Fitting a nanobody to an exposed patch on a glyoxalase

How does a binder cover greasy side chains without stranding the polar groups among them? This site on an alphaproteobacterial glyoxalase mixes valines, a methionine and aromatic rings with glutamines and a glutamate. Burying the first kind is generally favorable, while the second need partners to replace the water they lose.

Target: MPPPHPSYGSQGQTQKEQDMTDQTPVQPAAKVLGGLTPYLQLDGAFKAAEFYKKAFGAEQVFAYPPDEKGRTMHIHLYVNGSTLMLGDAYPEHGHPHKDAQGYTLQLHLQDDTIETWWQRAIDAGCEEVVPLQVMFWGDRWGQVRDPFGVAWAMNAPVK

Starting nanobody: QVQLVESGGGLVQAGGSLRLSCTASGYTPSIQSMAWYRQAPGKERELVAAITTDGKTRYADSVKGRFTISRDNTKNTVSLQMDSLKPEDTAVYYCNALLVRGPGVDPKKFWGQGTQVTVSS

Backbone model:
Amino acid sequence: MPPPHPSYGSQGQTQKEQDMTDQTPVQPAAKVLGGLTPYLQLDGAFKAAEFYKKAFGAEQVFAYPPDEKGRTMHIHLYVNGSTLMLGDAYPEHGHPHKDAQGYTLQLHLQDDTIETWWQRAIDAGCEEVVPLQVMFWGDRWGQVRDPFGVAWAMNAPVK
Amino acid sequence: QVQLVESGGGLVQAGGSLRLSCTASGYTPSIQSMAWYRQAPGKERELVAAITTDGKTRYADSVKGRFTISRDNTKNTVSLQMDSLKPEDTAVYYCNALLVRGPGVDPKKFWGQGTQVTVSS
């Protein structure tokens, strides 16, 4: 069943008039986890998805197949029990890519696992921006930047 | 605005010791990490040692066991004790402070003007 909003594009659809075998292929509806979803626009969405699997243990739930330039309009990941979505910029449609600014994606973790999450992200290739440590507001927190320019933070309450 | 003032550099013979000091002034409650970097002529600036507010330290491999970073939160001072100095340690040493005002605000780095350390054979 397609998702409740038009998450599939014109690609992969067939003419509507025919029976189910001649029409748009049935795409499994991906369950969205959480009530708010970041939707990233990146150069190289498939490369970013592979990076997030390595860095953050992401699970790919669905993706439209790549176009001839290796781009996709939509990838659906699960990260830490929530949905993250991403796709490529398509500058020929008047939507040039801009680097991420003015926001940070924060992973809420447990104090007994945050060190493992942190080291995995660093080992995968994230740049350390703020070392993981107990911050003046009481939580264990740190910040990294991924190779696609996205800022990520990790937070856990201490004790 | 945070200002950093380094001291303690100089000329020392190989095998000797120096202690660098850096005092932060201005708005200091947001300083979360302090560090020493160094830059030798013709080389890129490199991390030497860093220390967080809760005392976690990190050292470049080339200085482990010889250098010790410490922090005095009451004086907003970070120090670098440099023992068993080698000619390869010759560089300008820079104090660095990392300010974090909150999880949603970009961190900001501040740099001192540097102090020369020269280790003669």

All structures and binding effects here come from computer prediction, not laboratory measurement. Numbering runs sequentially along each chain, without an antibody scheme. Each candidate is made from, and compared with, the best design so far, called the parent. Changes are always in the nanobody, whose binding loops are CDR1, CDR2 and CDR3.

Problem: Gln32 in CDR1 rests on target Met135, and Leu98 in CDR3 on target Val130. What do Q32K and L98V do?

Solution: Predicted binding is weaker, and the model finds no reliable placement for the nanobody. A charge beside methionine or a shorter reach toward valine could be responsible.

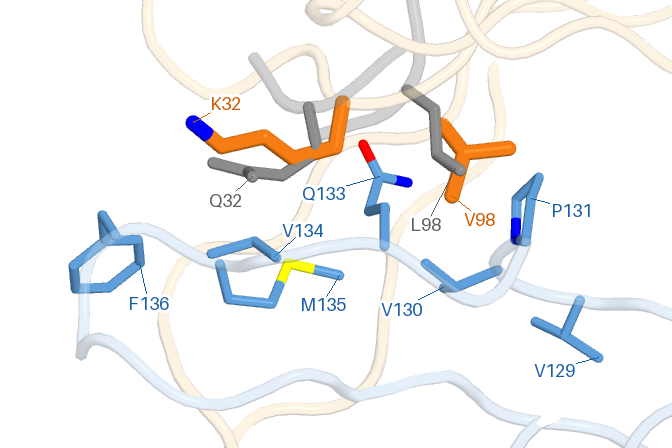
Q32K and L98V near target Val130 and Met135, with old side chains gray, new ones orange and target residues blue. Throughout, dashed lines are the polar contacts of just the one model drawn; the text goes by what most predictions agree on, which may be fewer bonds.

Problem: What if Q32F changes that Met135 contact, while P107Q replaces a CDR3 proline lying against target Val129, Val130 and Gln143?

Solution: Computed binding goes down, with no trustworthy pose. The ring may be too bulky, or the loop may miss proline's rigidity.

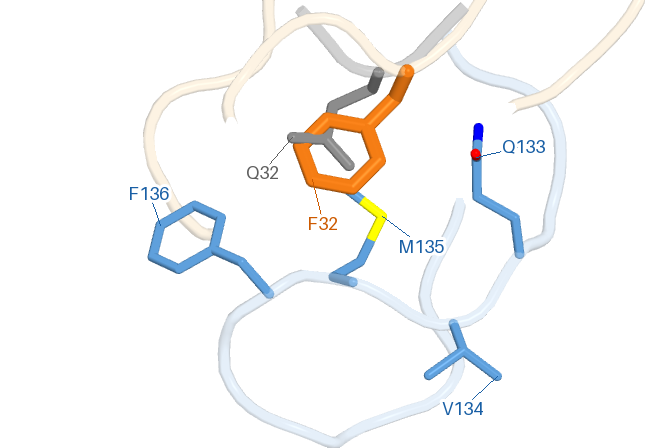
Q32F beside target Met135 and Phe136.

Problem: Asp54 in CDR2 hydrogen-bonds to the backbone of target Val134, and Pro103 in CDR3 sits against target Trp137 and Trp141. How do D54E and P103L fare?

Solution: The pair is predicted to be damaging, and the pose is uncertain. Proline often stacks well on aromatic rings, which leucine may not reproduce, though the longer acid could also contribute.

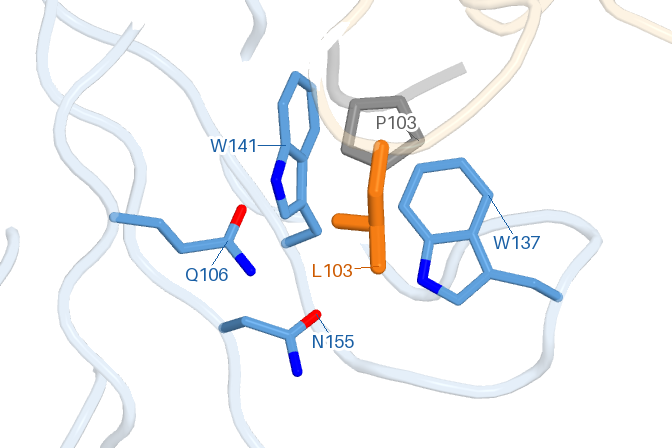
P103L beside target Trp137 and Trp141.

Problem: Ser33 in CDR1 grazes target Pro131 and Gln133. What happens when S33E joins D54Q, at the Val134 hydrogen bond?

Solution: The pair is predicted to be tolerated, with no clear gain, so the parent stays. Glu33 meets Pro131 and Gln54 keeps the hydrogen bond, suggesting that this bond needs no charge. Nanobody Lys56 loses its bond to the backbone of target Leu132.

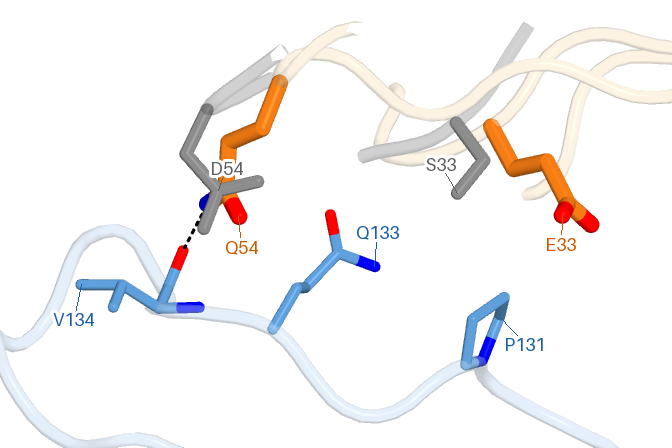
S33E and D54Q with target Pro131, Gln133 and Val134.

Problem: Arg58 in CDR2 forms a salt bridge with target Glu128. Can R58K work with P107R, at the proline covering target Val129 and Val130?

Solution: This candidate is expected to be a weaker binder, and it cannot be placed reliably. Lysine keeps the charge but lacks arginine's forked tip, while Arg107 may bring charge against the valines.

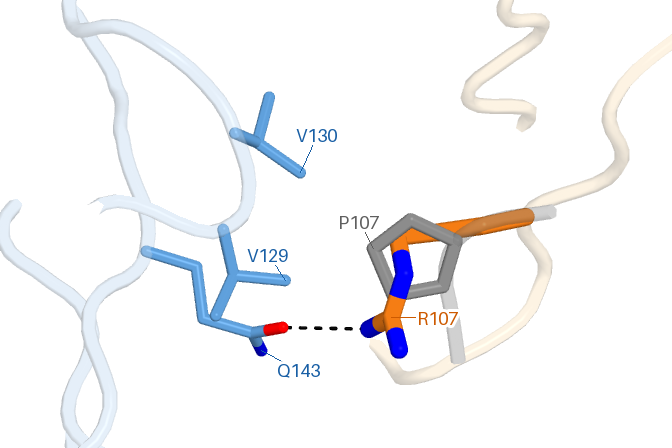
P107R near target Val129, Val130 and Gln143.

Problem: Ser33 only skims target Pro131 and Gln133, as Thr53 in CDR2 does Gln133 and Val134. What about S33V with T53S?

Solution: Predicted binding is stronger, and this becomes the parent. Val33 settles against Pro131, while Ser53 hydrogen-bonds to Gln133, including through backbone. A nonpolar contact beside a satisfied polar group plausibly explains the gain, though the credit cannot be divided.

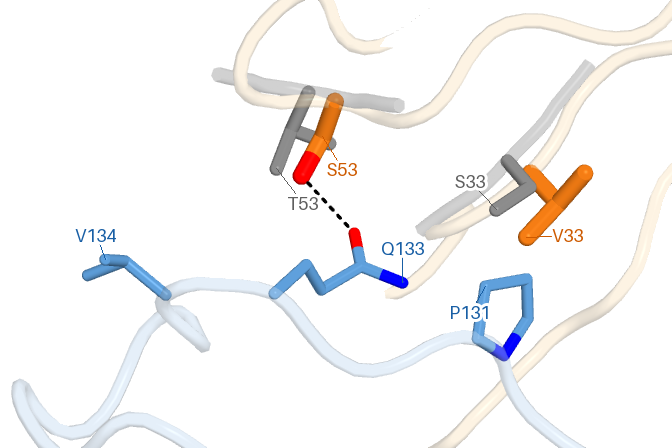
S33V and T53S with target Pro131, Gln133 and Val134.

Problem: Gln32 touches target Met135, Asp54 meets Gln133 and Val134, Pro103 the tryptophans, and Pro107 the valines. What follows from Q32E, D54T, P103I and P107L together?

Solution: Computed binding goes down sharply, leaving no dependable pose. Losing both prolines may loosen CDR3, but four changes obscure the cause.

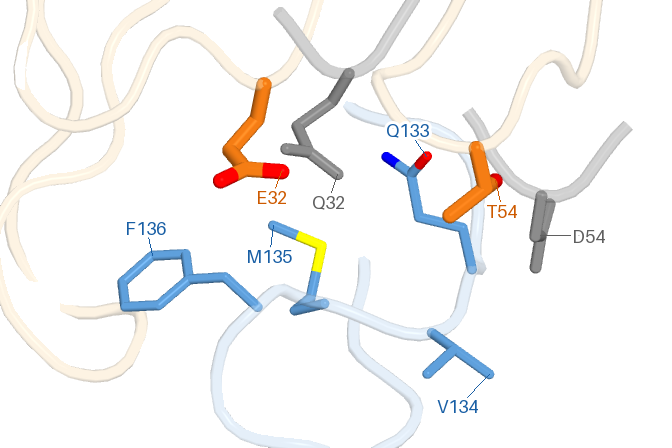
Q32E and D54T near target Gln133, Val134 and Met135.

Problem: In CDR3, Val100 nestles among target Val130, Met135, Trp137 and Trp141, while Gly102 brushes Phe136 and Trp137. What do V100I and G102L bring?

Solution: They are expected to reduce affinity greatly, and the pose is unresolved. Valine may already fill its space, or the loop may need glycine's flexibility.

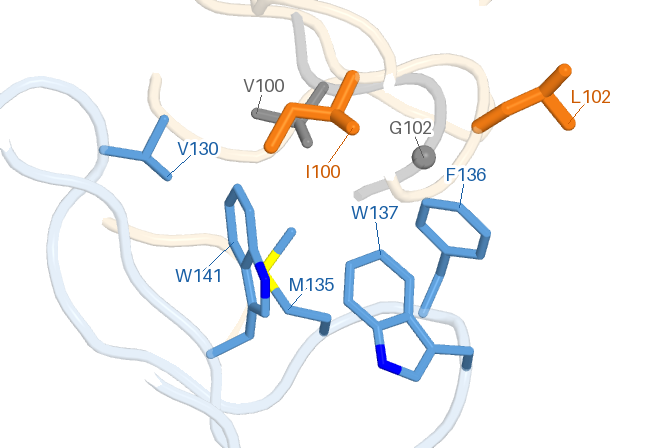
V100I and G102L among target Val130, Met135, Phe136, Trp137 and Trp141.

Problem: How does the nanobody respond to D54Y, where aspartate meets target Gln133 and Val134, plus P103Q, where proline meets the tryptophans?

Solution: Predicted binding is much weaker, without a credible pose. Every replacement of Pro103 has accompanied a loss, which suggests that its ring matters, although position 54 changed each time too.

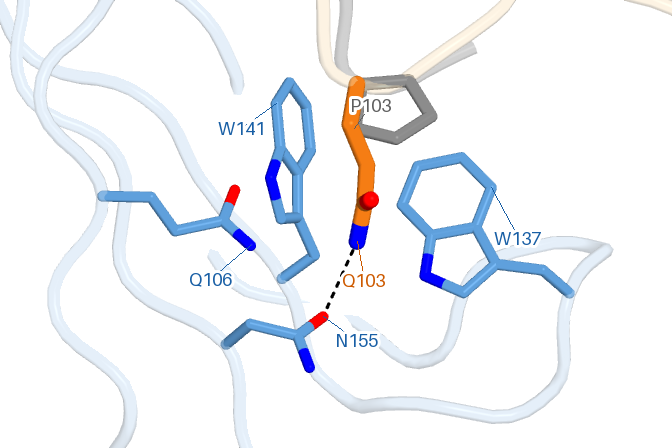
P103Q beside target Trp137 and Trp141.

Problem: Gln32 leans on target Met135. Lys56 in CDR2 forms a salt bridge with target Glu115 and bonds to Leu132's backbone, but lies near positively charged Arg140. What comes of Q32A and K56T?

Solution: The pair is predicted to be advantageous and is carried forward. Ala32 touches Val130, Gln133 and Met135 only lightly, and Thr56 makes no lasting contact. Relief from charge repulsion or crowding may outweigh the lost bonds.

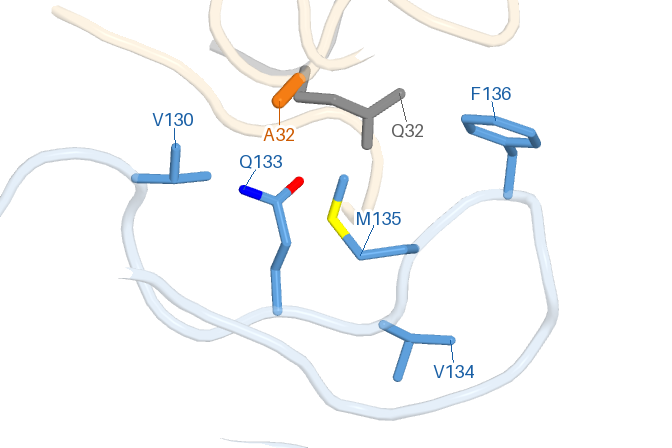
Q32A near target Val130, Gln133 and Met135.

Problem: Thr52 in CDR2 lies on target Pro131 and Gln133, and Arg101 in CDR3 grazes Phe136. Do T52I and R101S matter?

Solution: Computed binding is about unchanged, and the parent stays. Both new residues keep the old contacts, but Ser53 loses its backbone bond to target Gln133, and Asp54 lets go of Gln133 and Val134. Isoleucine's greasier surface may compensate.

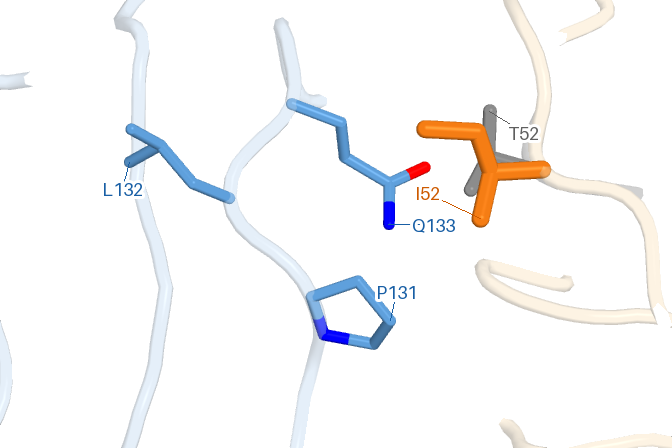
T52I beside target Pro131, Leu132 and Gln133.

Problem: Ser53 and Asp54 hydrogen-bond to target Gln133 and Val134, respectively. What is the effect of S53N with D54M?

Solution: The result is expected to be a far weaker binder. Asn53 makes only glancing contact, and Met54 touches Val134 without a hydrogen bond. Unpartnered polar groups are a likely cost, though the previous candidate shed some of these bonds without a clear penalty.

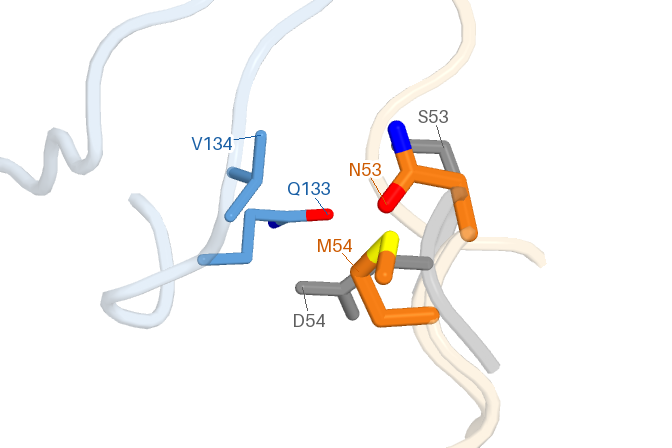
S53N and D54M with target Gln133 and Val134.

Problem: In CDR1, Pro29 skims target Phe136, and Ala32 skims Val130, Gln133 and Met135. Where do P29F and A32S lead?

Solution: Computed binding goes down. Phe29 rests against Phe136 and Ser32 keeps the same light touches, so the contacts do not explain the loss.

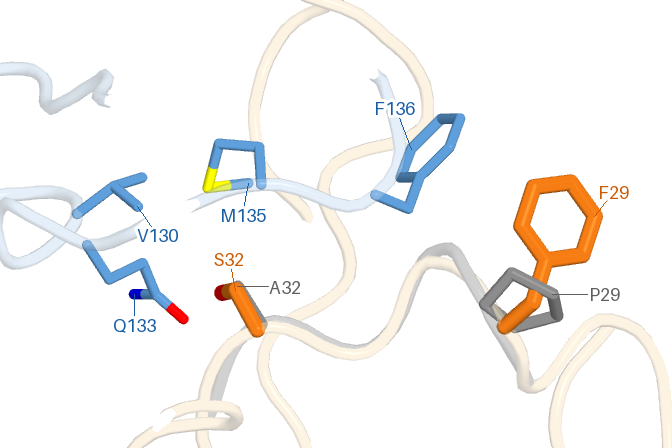
P29F and A32S with target Val130, Gln133, Met135 and Phe136.

Problem: Pro29 and Ser30 brush target Phe136, Ser53 bonds to Gln133, and Val105 in CDR3 has no stable partner. What about P29R, S30G, S53R and V105S?

Solution: Together they are expected to enhance affinity, giving a new parent. Both arginines lie against Phe136, and Arg53 keeps the backbone bond to Gln133. Gly30 grazes Phe136, and Ser105 grazes target Gln143. Arginine's flat, charged tip suits aromatic rings, a plausible reason, though no change is tested alone.

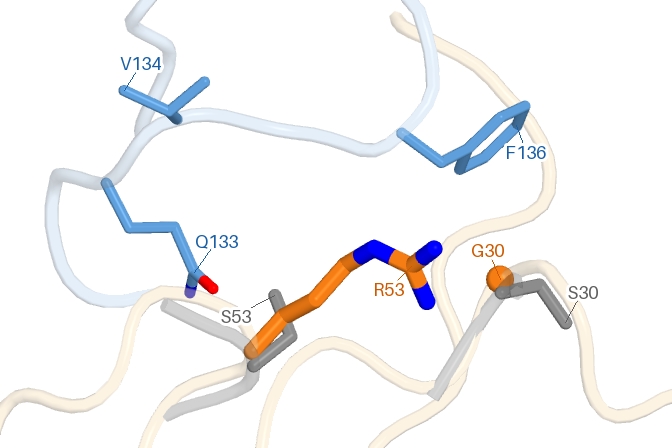
S53R and S30G near target Gln133, Val134 and Phe136.

Problem: Leu98 covers target Val130, and Arg101 lightly meets Phe136. How do L98N and R101L compare?

Solution: They are predicted to be severely damaging. Asn98 scarcely reaches Val129 and Val130, while Leu101 brushes Phe136 and Trp137. Lost hydrophobic cover seems likely, since shortening Leu98 also accompanied an earlier loss.

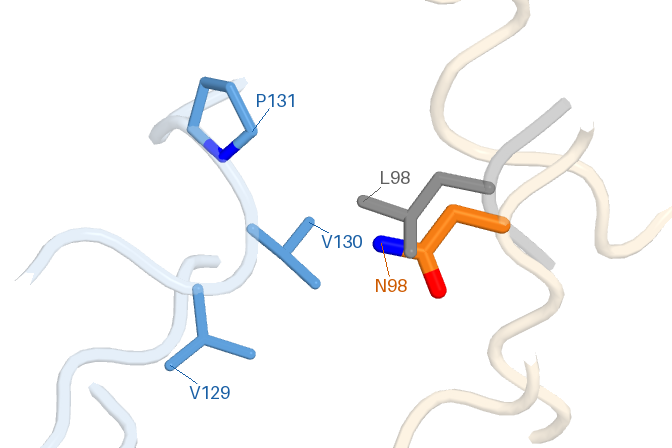
L98N near target Val129, Val130 and Pro131.

The best design carries P29R, S30G, Q32A, S33V, T53R, K56T and V105S. Its predicted binding is far stronger than the starting nanobody's, with a confidently modelled interface in which Ala32 now meets target Met135 and makes a backbone hydrogen bond to Gln133.

Final nanobody: QVQLVESGGGLVQAGGSLRLSCTASGYTRGIAVMAWYRQAPGKERELVAAITRDGTTRYADSVKGRFTISRDNTKNTVSLQMDSLKPEDTAVYYCNALLVRGPGSDPKKFWGQGTQVTVSS

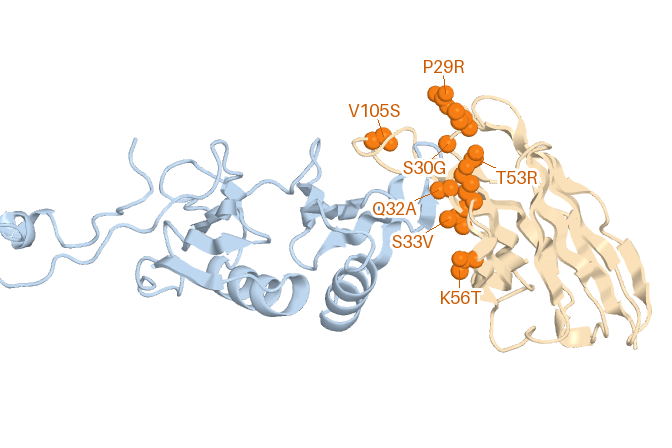
The final complex, with the target pale blue, the nanobody pale orange and side chains that differ from the start as orange spheres.

For this target, the predictions favor a closely fitted nonpolar CDR3: Leu98 on target Val130, Val100 among Val130, Met135 and the tryptophans, Pro103 on Trp137 and Trp141, and Pro107 on Val129 and Val130. Around it, they favor alanine at nanobody position 32, valine at 33 against target Pro131, and arginines at 29 and 53 against Phe136. Hydrogen bonds from positions 53 and 54 serve target Gln133 and Val134, and Arg58 pairs with Glu128.

Because changes came in groups, the cautions are inferences. The predictions argue against replacing the CDR3 prolines, shortening Leu98, enlarging positions 100 and 102 together, or putting large or charged groups at 32. Greasy bulk at 54 also looks unfavorable, as does positive charge near target Arg140.